Target, a GNAT family N-acetyltransferase from Hyphomicrobiales: MVVTIRAITLGDAAGYNAVLGAVAREQKYLRMTDAPPIERTRNFVAHNIERRNPHLVAVNQDVVIGWCDICREPDMARHVGSLGMGVMSGFRGRGVGSALMKSALAAAKEEGFKRIELEVYASNTKAIALYERFGFEREGLRRKAVCIQNAWDDVVPMGLLWL

Starting binder, an antibody Fv (VH, then VL): VH: QVQLVQSGAEVKKPGASVKVSCKASGYTFTIYSIHWVRQAPGQGLEWMGWINPYDGTTNYTQMFQGRVTMTRDTSISTAYMEVSRLRSDDTAVYYCAREWPGPISSIWGLVWGKGTTVTVSS VL: QSALTQPPSASGSPGQSVTISCTGTSSDVGLLEGVSWYQQHPGKAPKLMIYEVSKRPSGVPDRFSGSKSGNTASLTVSGLQAEDEADYYCSSFDFSGTAVFGGGTKLTVL

Folding the sequences together gives this model.
């Protein structure tokens, strides 16, 4: 299995929207339950490219199978990036998430970020373990902050500092 | 600096149409959606819809379906909003606002124009 | 779709703290996860005061703070000043870009 990690282009918008939708429809990992309209996804990709926000895709045989984006916070927090990522279910547990994370964090360091933060559902113990391996630390617990398929879950904010 | 400059106040009679303009500067016009929000005197904010300036795609609130048309001219970075068949209860301040995007197509908030007062009276 | 519910008014004396609530429904996934708050003085456009529940854009004093508990978001204005007298709106967007606004709260400084 050959997976390429590279920066997103506008030509990837449809493939990125498809993997985003597939992960969202699992209703386990993301706040959204389906992909947004593709024109909104295209705007997000264009915004990240223009703002030099790291936005990586994982590609297998010309199919987008995962992403990781780090969006710069504004103003007094412009040293901070908010991280979002996902991997298609058939490609999990094979190092794709680690490869995406490594490339996104390296790009963020080059762009001068000093803090990367994210939120993860407490039930997603594999993602939490991945984030901890990259040096993210838990910064709290928002109890019962989401209800997914009639089941409560908590939200765990995590941060990585390069100060 | 992001700026949204709106056209001036309008006085209209019932049954007429009004077209408000919103000229954008300080950013790449085509990559951020423009929202239109109105506010009747003494009332709250009422979302009308958005336009994607890249391709002209729109999304209108159900109440305005068939009465509102949102357009843009990318050569002059200007969005337009037109309401037809005006009624006295369309009297309001009409705002254009640019999205302030967050991760995964989320919206952190809006950056607002100063508003255009439209008065509909017989 | 479900509205965000705010009290129609709130008041406080200079130097005090006032909290304005914004209540959604639990049936709207993510409705309160990205709550923003706007301040609007008479005759002026709304100004963003809080985004993503608790974050302040540049130029907003730190006496404005946001929080969330359950299906209720809150805007707190501490050290109340005369210029804080305004209307305050909570808002959120769904992932199609549709906005939901609260009905607004008129804050009076006594």
């Amino acid at each position: 299995m050959v997976v390429t990690i590279r920066a997103i282009t506008l030509g990837d918008a449809a493939g990125y929207n498809a993997v985003l939708g597939a992960v969202a429809r699992e209703q386990k990992y993301l706040r959204m339950t389906d992909a947004p309209p593709i024109e909104r996804t295209r705007n997000f990709v264009a915004h990240n490219i223009e703002r030099r926000n790291p936005h990586l895709v994982a590609v297998n045989q010309d199919v987008v199978i995962g992403w990781c984006d780090i969006c710069r916070e504004p103003d007094m927090a412009r040293h901070v990036g908010s991280l979002g990522m996902g991997v298609m279910s058939g490609f999990r547990g094979r190092g794709v998430g680690s490869a995406l994370m490594k490339s996104a964090l390296a790009a963020a360091k080059e762009e001068g970020f000093k803090r990367i933060e994210l939120e993860v559902y407490a039930s997603n113990t594999k993602a939490i373990a991945l984030y901890e391996r990259f040096g993210f630390e838990r910064e709290g617990l928002r109890r019962k902050a989401v209800c997914i398929q009639n089941a409560w879950d908590d939200v765990v904010p995590m941060g990585l500092l390069w100060l | 600096q992001v700026q949204l400059v709106q056209s001036g106040a309008e006085v209209k009679k019932p049954g007429a149409s009004v077209k408000v303009s919103c000229k954008a500067s300080g950013y790449t016009f085509t990559i951020y959606s423009i929202h239109w929000v109105r506010q009747a005197p003494g009332q709250g904010l009422e979302w009308m819809g958005w336009i994607n300036p890249y391709d002209g795609t729109t999304n209108y609130t159900q109440m305005f379906q068939g009465r509102v048309t949102m357009t843009r001219d990318t050569s002059i970075s200007t969005a337009y909003m037109e309401v037809s068949r005006l009624r006295s209860d369309d009297t309001a301040v009409y705002y254009c606002a640019r999205e302030w995007p967050g991760p995964i197509s989320s919206i952190w908030g809006l950056v607002w124009g100063k508003g255009t007062t439209v008065t509909v009276s017989s | 779709q479900s509205a965000l519910t705010q009290p129609p008014s709130a008041s406080g004396s200079p130097g005090q703290s006032v909290t304005i609530s914004c209540t959604g429904t639990s049936s709207d996934v993510g409705l309160l996860e990205g709550v923003s708050w706007y301040q609007q003085h008479p005759g002026k456009a709304p100004k963003l005061m809080i985004y993503e529940v608790s974050k302040r854009p540049s130029g907003v004093p730190d006496r404005f703070s946001g929080s969330k508990s359950g299906n209720t978001a809150s805007l707190t204005v501490s050290g109340l000043q005369a210029e804080d007298e305004a209307d305050y709106y909570c808002s959120s967007f769904d992932f199609s870009g549709t906005a939901v606004f609260g009905g607004g709260t008129k804050l009076t400084v006594l």

GNAT enzymes transfer an acetyl group from acetyl-CoA to their substrates. The site runs from Y16 and L20 through the loop at R31, M32, P36 and P37, along the helix from E39 to E50, and over the strands and loop from D69 to D75, with S82, L83 and G84 beside them. It mixes greasy patches with strong charges: R40 and R42 are basic, E39, E50 and E73 acidic.

Binder residues carry the prefix H: or L:, while target residues have none. Numbering simply counts along each chain, so it differs from antibody schemes. Each variant is compared with the parent sequence, the best design so far. All structures and binding effects here are computed estimates, and only experiments could confirm them.

## H:S105L

The H:S105L variant is predicted to engage the target more strongly than the parent sequence does, so it becomes the new parent. H:S105 sits in CDR-H3, where it packs against P36 and R40 and hydrogen-bonds with R40 through both its backbone and its side chain. The leucine gives up those hydrogen bonds but touches L20, M32, P36, R40, T41 and F44. A larger, greasy side chain probably suits this largely nonpolar patch. H:D55 also gains a salt bridge with R42, which may contribute.

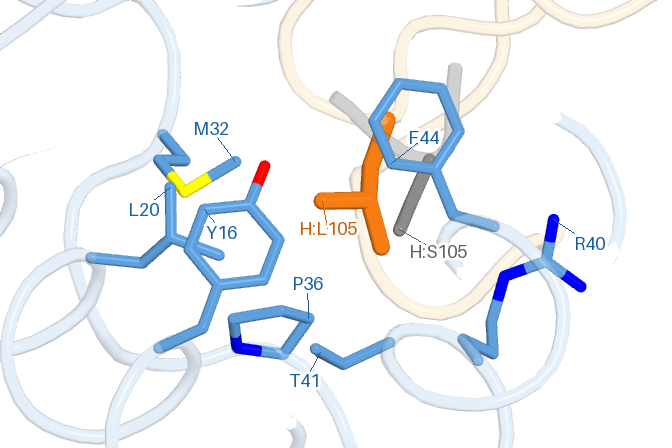
H:S105L in close-up, with the old side chain gray, the new one orange and target residues, including L20, M32, P36 and F44, blue. Dashes in these pictures mark polar contacts in a single prediction; the text follows the consensus of the predictions, so the two can differ.

## H:T28A

Taken alone, the H:T28A variant may well bind the target as tightly as the parent sequence, according to the model; the parent stays. H:T28, in CDR-H1, hydrogen-bonds to E50. Alanine cannot make that bond with its side chain and only rests against E50. The likely reading is that this hydrogen bond contributes little to predicted binding.

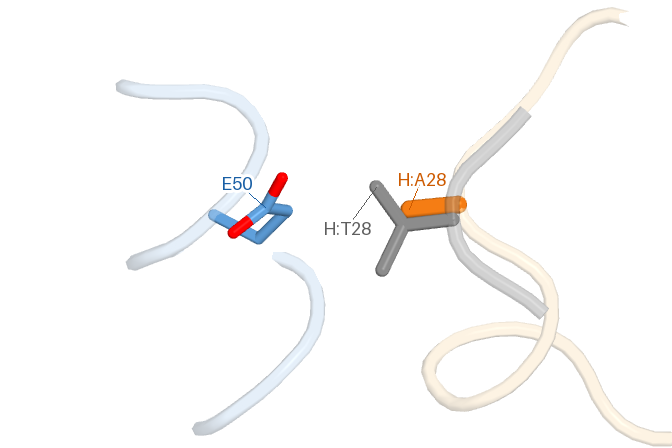
H:T28A in close-up, with target residue E50.

## H:I31L

After H:I31L, the binder is predicted to show a loss in affinity relative to the parent sequence, which is kept. H:I31 lies in CDR-H1 and packs against A46, H47 and E50. Leucine keeps A46 and E50 but loses H47. The two side chains are equally greasy and equal in size, differing only in where they branch, so shape may matter here. The contacts offer no fuller explanation.

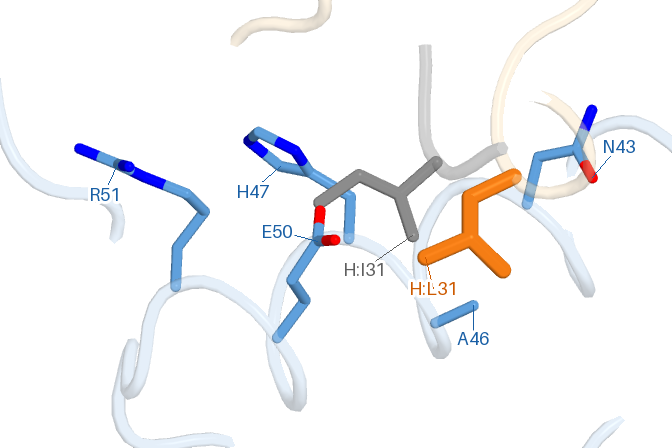
H:I31L in close-up, with target residues including A46, H47 and E50.

## H:N52F

The H:N52F variant is predicted to lose affinity for the target, and by a large margin, so the parent sequence stands. H:N52, in CDR-H2, only grazes E39 and N43. Phenylalanine packs on N43, yet the surroundings shift: H:P101 moves from H47 to P74, H:P103 trades S82 for H47, and H:W108 loses E73. A bulky aromatic ring is probably too large for this spot and disturbs the neighboring CDR-H3.

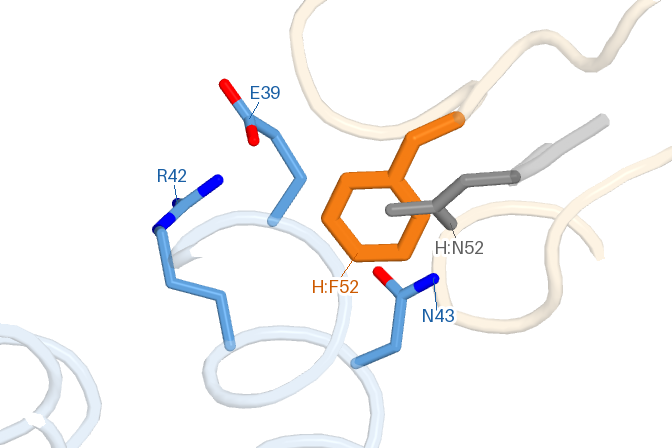
H:N52F in close-up, with target residues E39, R42 and N43.

## H:W108R

For the H:W108R variant, the interface with the target is predicted to bind better, and this replacement is carried forward. H:W108, in CDR-H3, packs against E73. Arginine forms a salt bridge with that acid and also packs on P74. Opposite charge is the likely advantage. It comes despite the loss of the H:D55 salt bridge with R42 and of the contact between H:L105 and P36, and with L:E52 now lying close to E73, an unfavorable pairing of like charges.

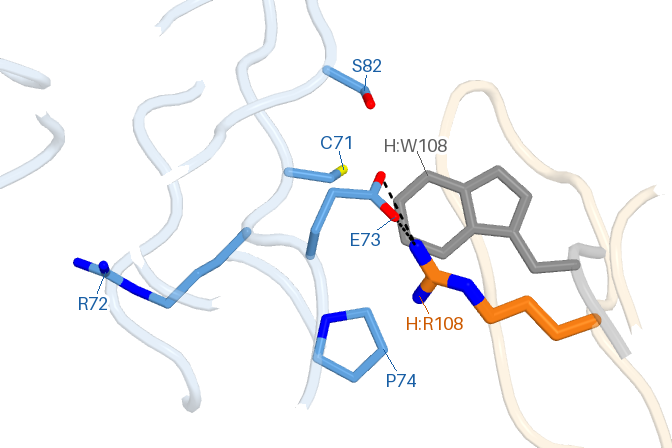
H:W108R in close-up, with target residues including E73, P74 and S82.

## H:N52D

The H:N52D variant is predicted to engage the target less strongly than the parent sequence does, and is set aside. In the parent, H:N52 packs on E39. Aspartate instead forms a salt bridge with R42, while the backbone hydrogen bond from L:F95 to R40 disappears. The new salt bridge evidently does not pay for the change in the model. One possible reason is that a negative charge is unwelcome so near E39, itself negative.

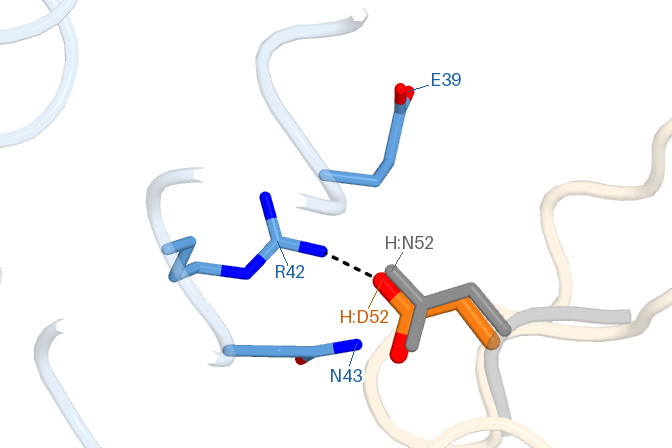
H:N52D in close-up, with target residues E39, R42 and N43.

## H:I31V

Taken alone, the H:I31V variant may well bind the target as tightly as the parent sequence, the model suggests, and the parent is unchanged. H:I31 here packs on A46 and E50; valine packs on A46 and H47. Valine is smaller but still greasy, and it branches next to the backbone as isoleucine does. That shared shape may be why it is tolerated when leucine, at the same position, is predicted to cost affinity.

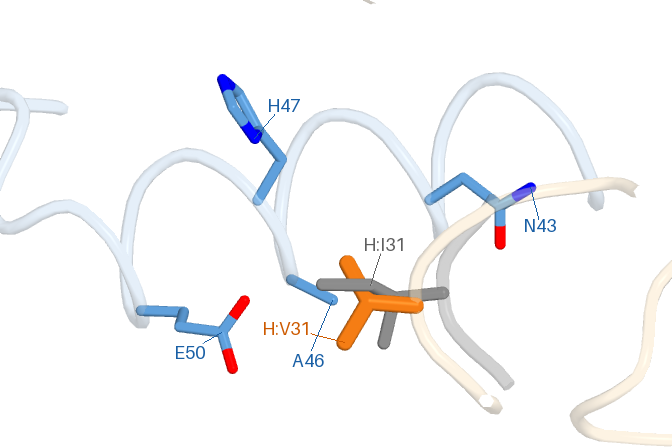
H:I31V in close-up, with target residues N43, A46, H47 and E50.

## H:G102P

After H:G102P, the binder is predicted to show a large loss in affinity relative to the parent sequence, which remains in place. H:G102, in CDR-H3, lies near F44 with little real contact. Proline packs on H47, and H:D55 gains a salt bridge with R42, but H:S33 loses its hydrogen bond to N43 and H:P101 leaves H47. This mixed exchange does not account for so large a drop. Proline is far more rigid than glycine, so the loop may be forced out of its preferred shape.

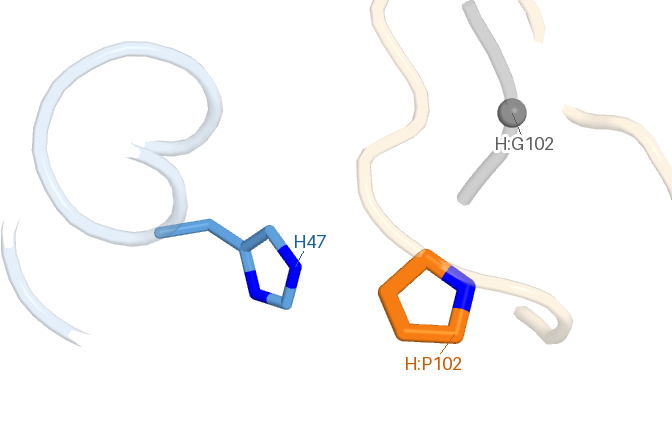
H:G102P in close-up, with the old binder laid onto the new pose and target residue H47.

## H:R108Y

The H:R108Y variant is predicted to lose affinity for the target, so arginine stays in the parent sequence. H:R108 holds a salt bridge with E73 and packs on P74. Tyrosine hydrogen-bonds to E73 and S82 and packs on E73, but it carries no positive charge. That missing charge is the likeliest cost, although H:Y32 also loses its hydrogen bond to H47 and H:L105 its contact with L20.

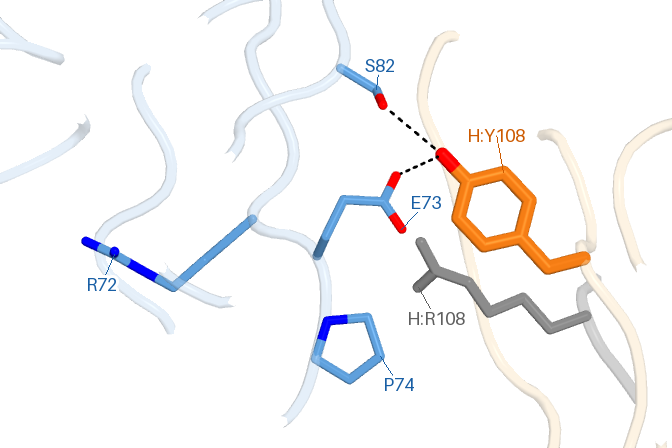
H:R108Y in close-up, with target residues R72, E73, P74 and S82.

## H:S106G

For the H:S106G variant, the interface with the target is predicted to bind no differently, and the parent sequence is retained. H:S106 sits in CDR-H3 beside two residues that do touch the target, yet its own contact with R40 is marginal. Glycine has no lasting contact at all. L:F95 also loses its backbone hydrogen bond to R40, apparently without consequence here. A side chain that does so little is probably easy to give up.

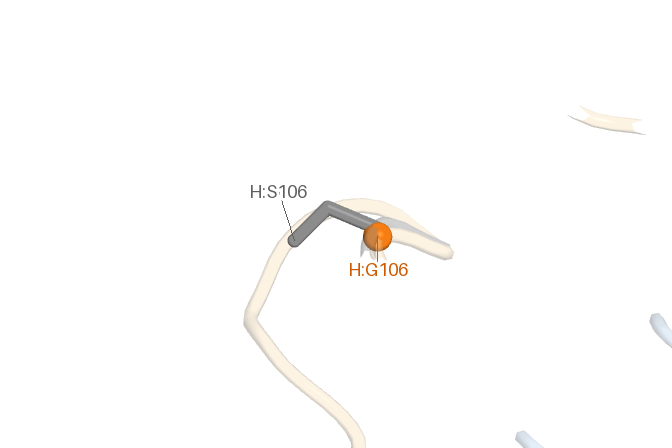
H:S106G in close-up, with no target residue near enough to be drawn.

## H:E99M

The H:E99M variant is predicted to engage the target far less strongly than the parent sequence does, and is not kept. H:E99, in CDR-H3, forms a salt bridge with R40. Methionine is similar in length but uncharged, so it cannot replace that pairing, which probably matters a great deal. The model does not settle on a reliable arrangement for this variant, so its new contacts cannot be read.

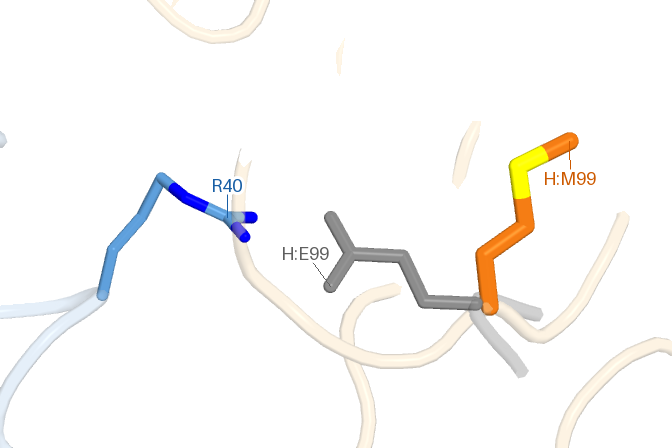
H:E99M in close-up, with the variant laid onto the earlier design's pose and target residue R40.

## L:S96R

Taken alone, the L:S96R variant may well bind the target as tightly as the parent sequence, in the model's estimate; the parent carries on. L:S96 is in CDR-L3 and packs on P37, and so does the arginine that replaces it. Its neighbor L:F95 shifts from R31 and M32 to A35 and P36. The long, charged side chain finds no acidic partner in the model, which may be why it brings no gain.

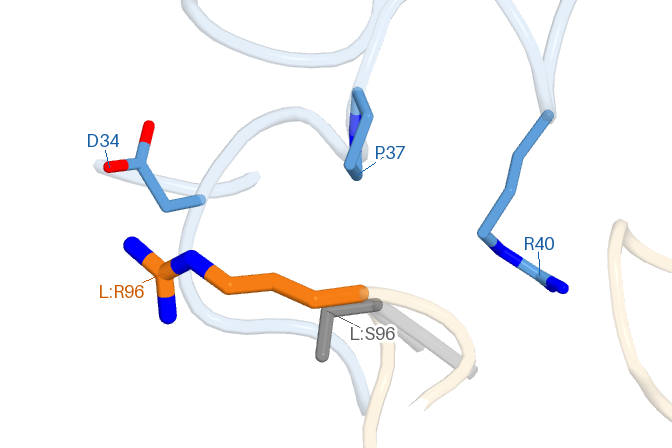
L:S96R in close-up, with target residues D34, P37 and R40.

## H:W100A

After H:W100A, the binder is predicted to show a large loss in affinity relative to the parent sequence, so tryptophan stays. H:W100, in CDR-H3, packs its broad aromatic side chain on P74. Alanine is too small to keep this contact and has no steady one of its own. H:R108 also comes away from P74. The lost aromatic surface is the probable cause.

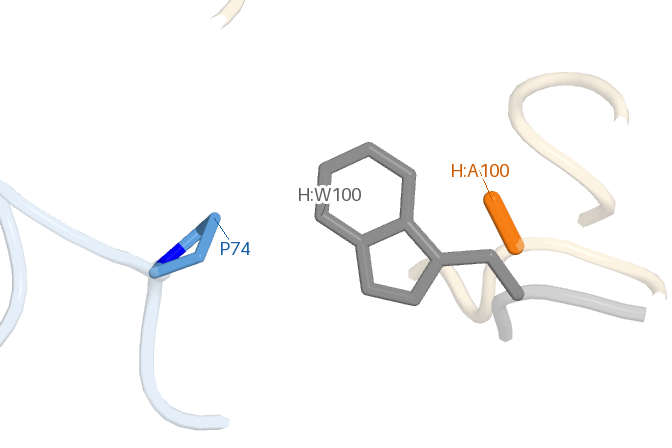
H:W100A in close-up, with target residue P74.

## H:I107D

The H:I107D variant is predicted to lose a great deal of affinity for the target, and the parent sequence is unchanged. H:I107, in CDR-H3, packs on R40. On charge alone, an aspartate facing an arginine might look attractive, but the model finds no dependable placement for this variant. The contacts therefore cannot explain the drop. It may be that this position needs a greasy side chain rather than a charged one.

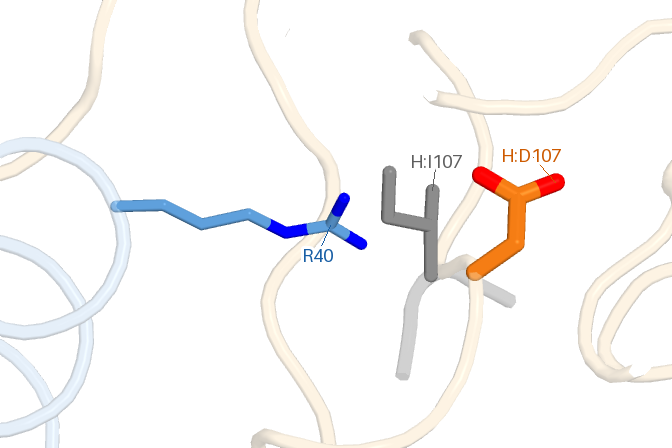
H:I107D in close-up, with target residue R40.

## H:R108I

For the H:R108I variant, the interface with the target is predicted to bind worse, and arginine is again retained. Isoleucine still packs on P74 but cannot form the salt bridge with E73. H:Y32 switches its hydrogen bond from H47 to R51, and H:L105 loses L20. As with tyrosine at this position, the missing positive charge is the simplest explanation.

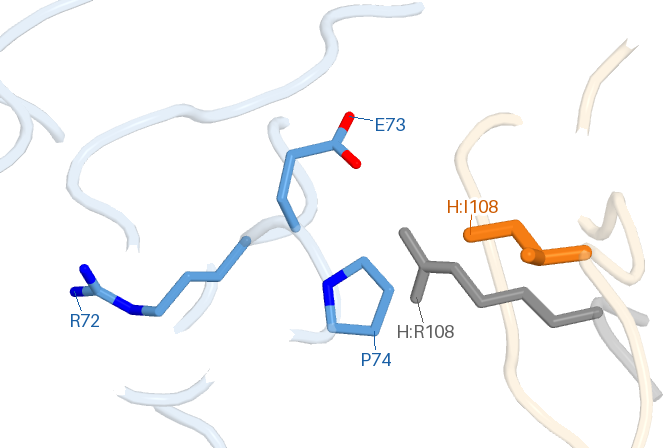
H:R108I in close-up, with target residues R72, E73 and P74.

## H:I104H

The H:I104H variant is predicted to engage the target more strongly than the parent sequence does, and becomes the new parent. H:I104, in CDR-H3, packs only on G84. Histidine's side chain hydrogen-bonds to D69 and S82, including the backbone of S82, and packs on S82, L83 and G84. A polar ring probably suits this spot better than a purely greasy chain. H:N52 also gains a hydrogen bond to the backbone of E39, and H:L105 regains P36, so the benefit may be shared.

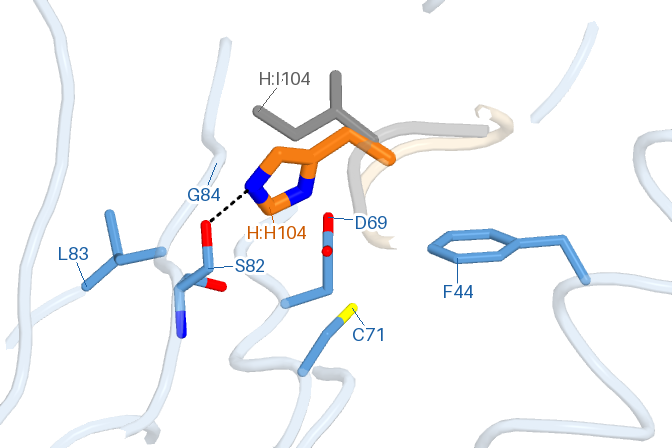
H:I104H in close-up, with target residues including D69, S82, L83 and G84.

## The final design

The best design overall carries H:I104H/S105L/W108R and is predicted to bind far better than the starting binder.

Final binder (VH, then VL): VH: QVQLVQSGAEVKKPGASVKVSCKASGYTFTIYSIHWVRQAPGQGLEWMGWINPYDGTTNYTQMFQGRVTMTRDTSISTAYMEVSRLRSDDTAVYYCAREWPGPHLSIRGLVWGKGTTVTVSS VL: QSALTQPPSASGSPGQSVTISCTGTSSDVGLLEGVSWYQQHPGKAPKLMIYEVSKRPSGVPDRFSGSKSGNTASLTVSGLQAEDEADYYCSSFDFSGTAVFGGGTKLTVL

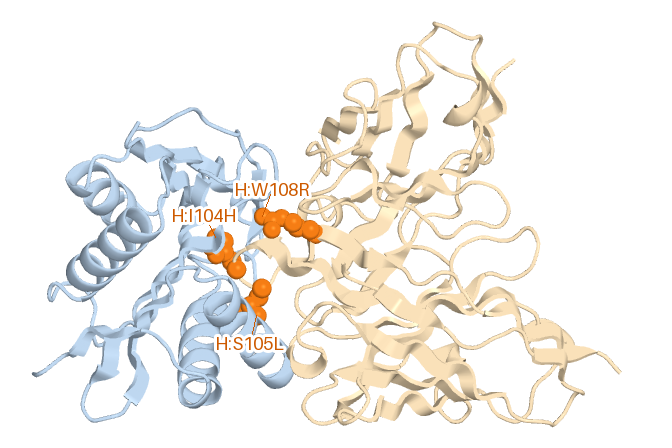
The whole final complex, with the target pale blue, the binder pale orange and the side chains that differ from the start as orange spheres.

## What this target wants from a binder

The predictions favor a binder that leads with CDR-H3 and matches each side chain to the patch it faces. At H:105, they favor a greasy leucine against L20, M32, P36 and F44. At H:108, they favor a positive charge facing E73: arginine is predicted to beat tryptophan, tyrosine and isoleucine. At H:104, a histidine that can hydrogen-bond to D69 and S82 looks better than isoleucine. Neighboring contacts shifted in all these cases, so the side chains may not deserve all the credit.

Other positions are best left alone. The predictions favor keeping the acid at H:99 for R40, the broad aromatic at H:100 for P74, the isoleucine at H:107 and the glycine at H:102, where proline is expected to be very costly. At H:52, small, neutral asparagine is preferred: phenylalanine is predicted to be far worse, and aspartate worse even with a salt bridge to R42. At H:31, isoleucine or valine is favored over leucine.

H:T28A, H:S106G and L:S96R are all predicted to be neutral, which suggests some freedom there. The rest of the light chain is untested, including the modelled salt bridge between L:K55 and E73.

The broader lesson is that a new contact is not automatically a gain. The predictions favor charge where an opposite charge awaits it and greasy bulk where the surface is greasy. They warn against stiffening the CDR-H3 loop, crowding H:52, or removing a side chain that anchors the interface.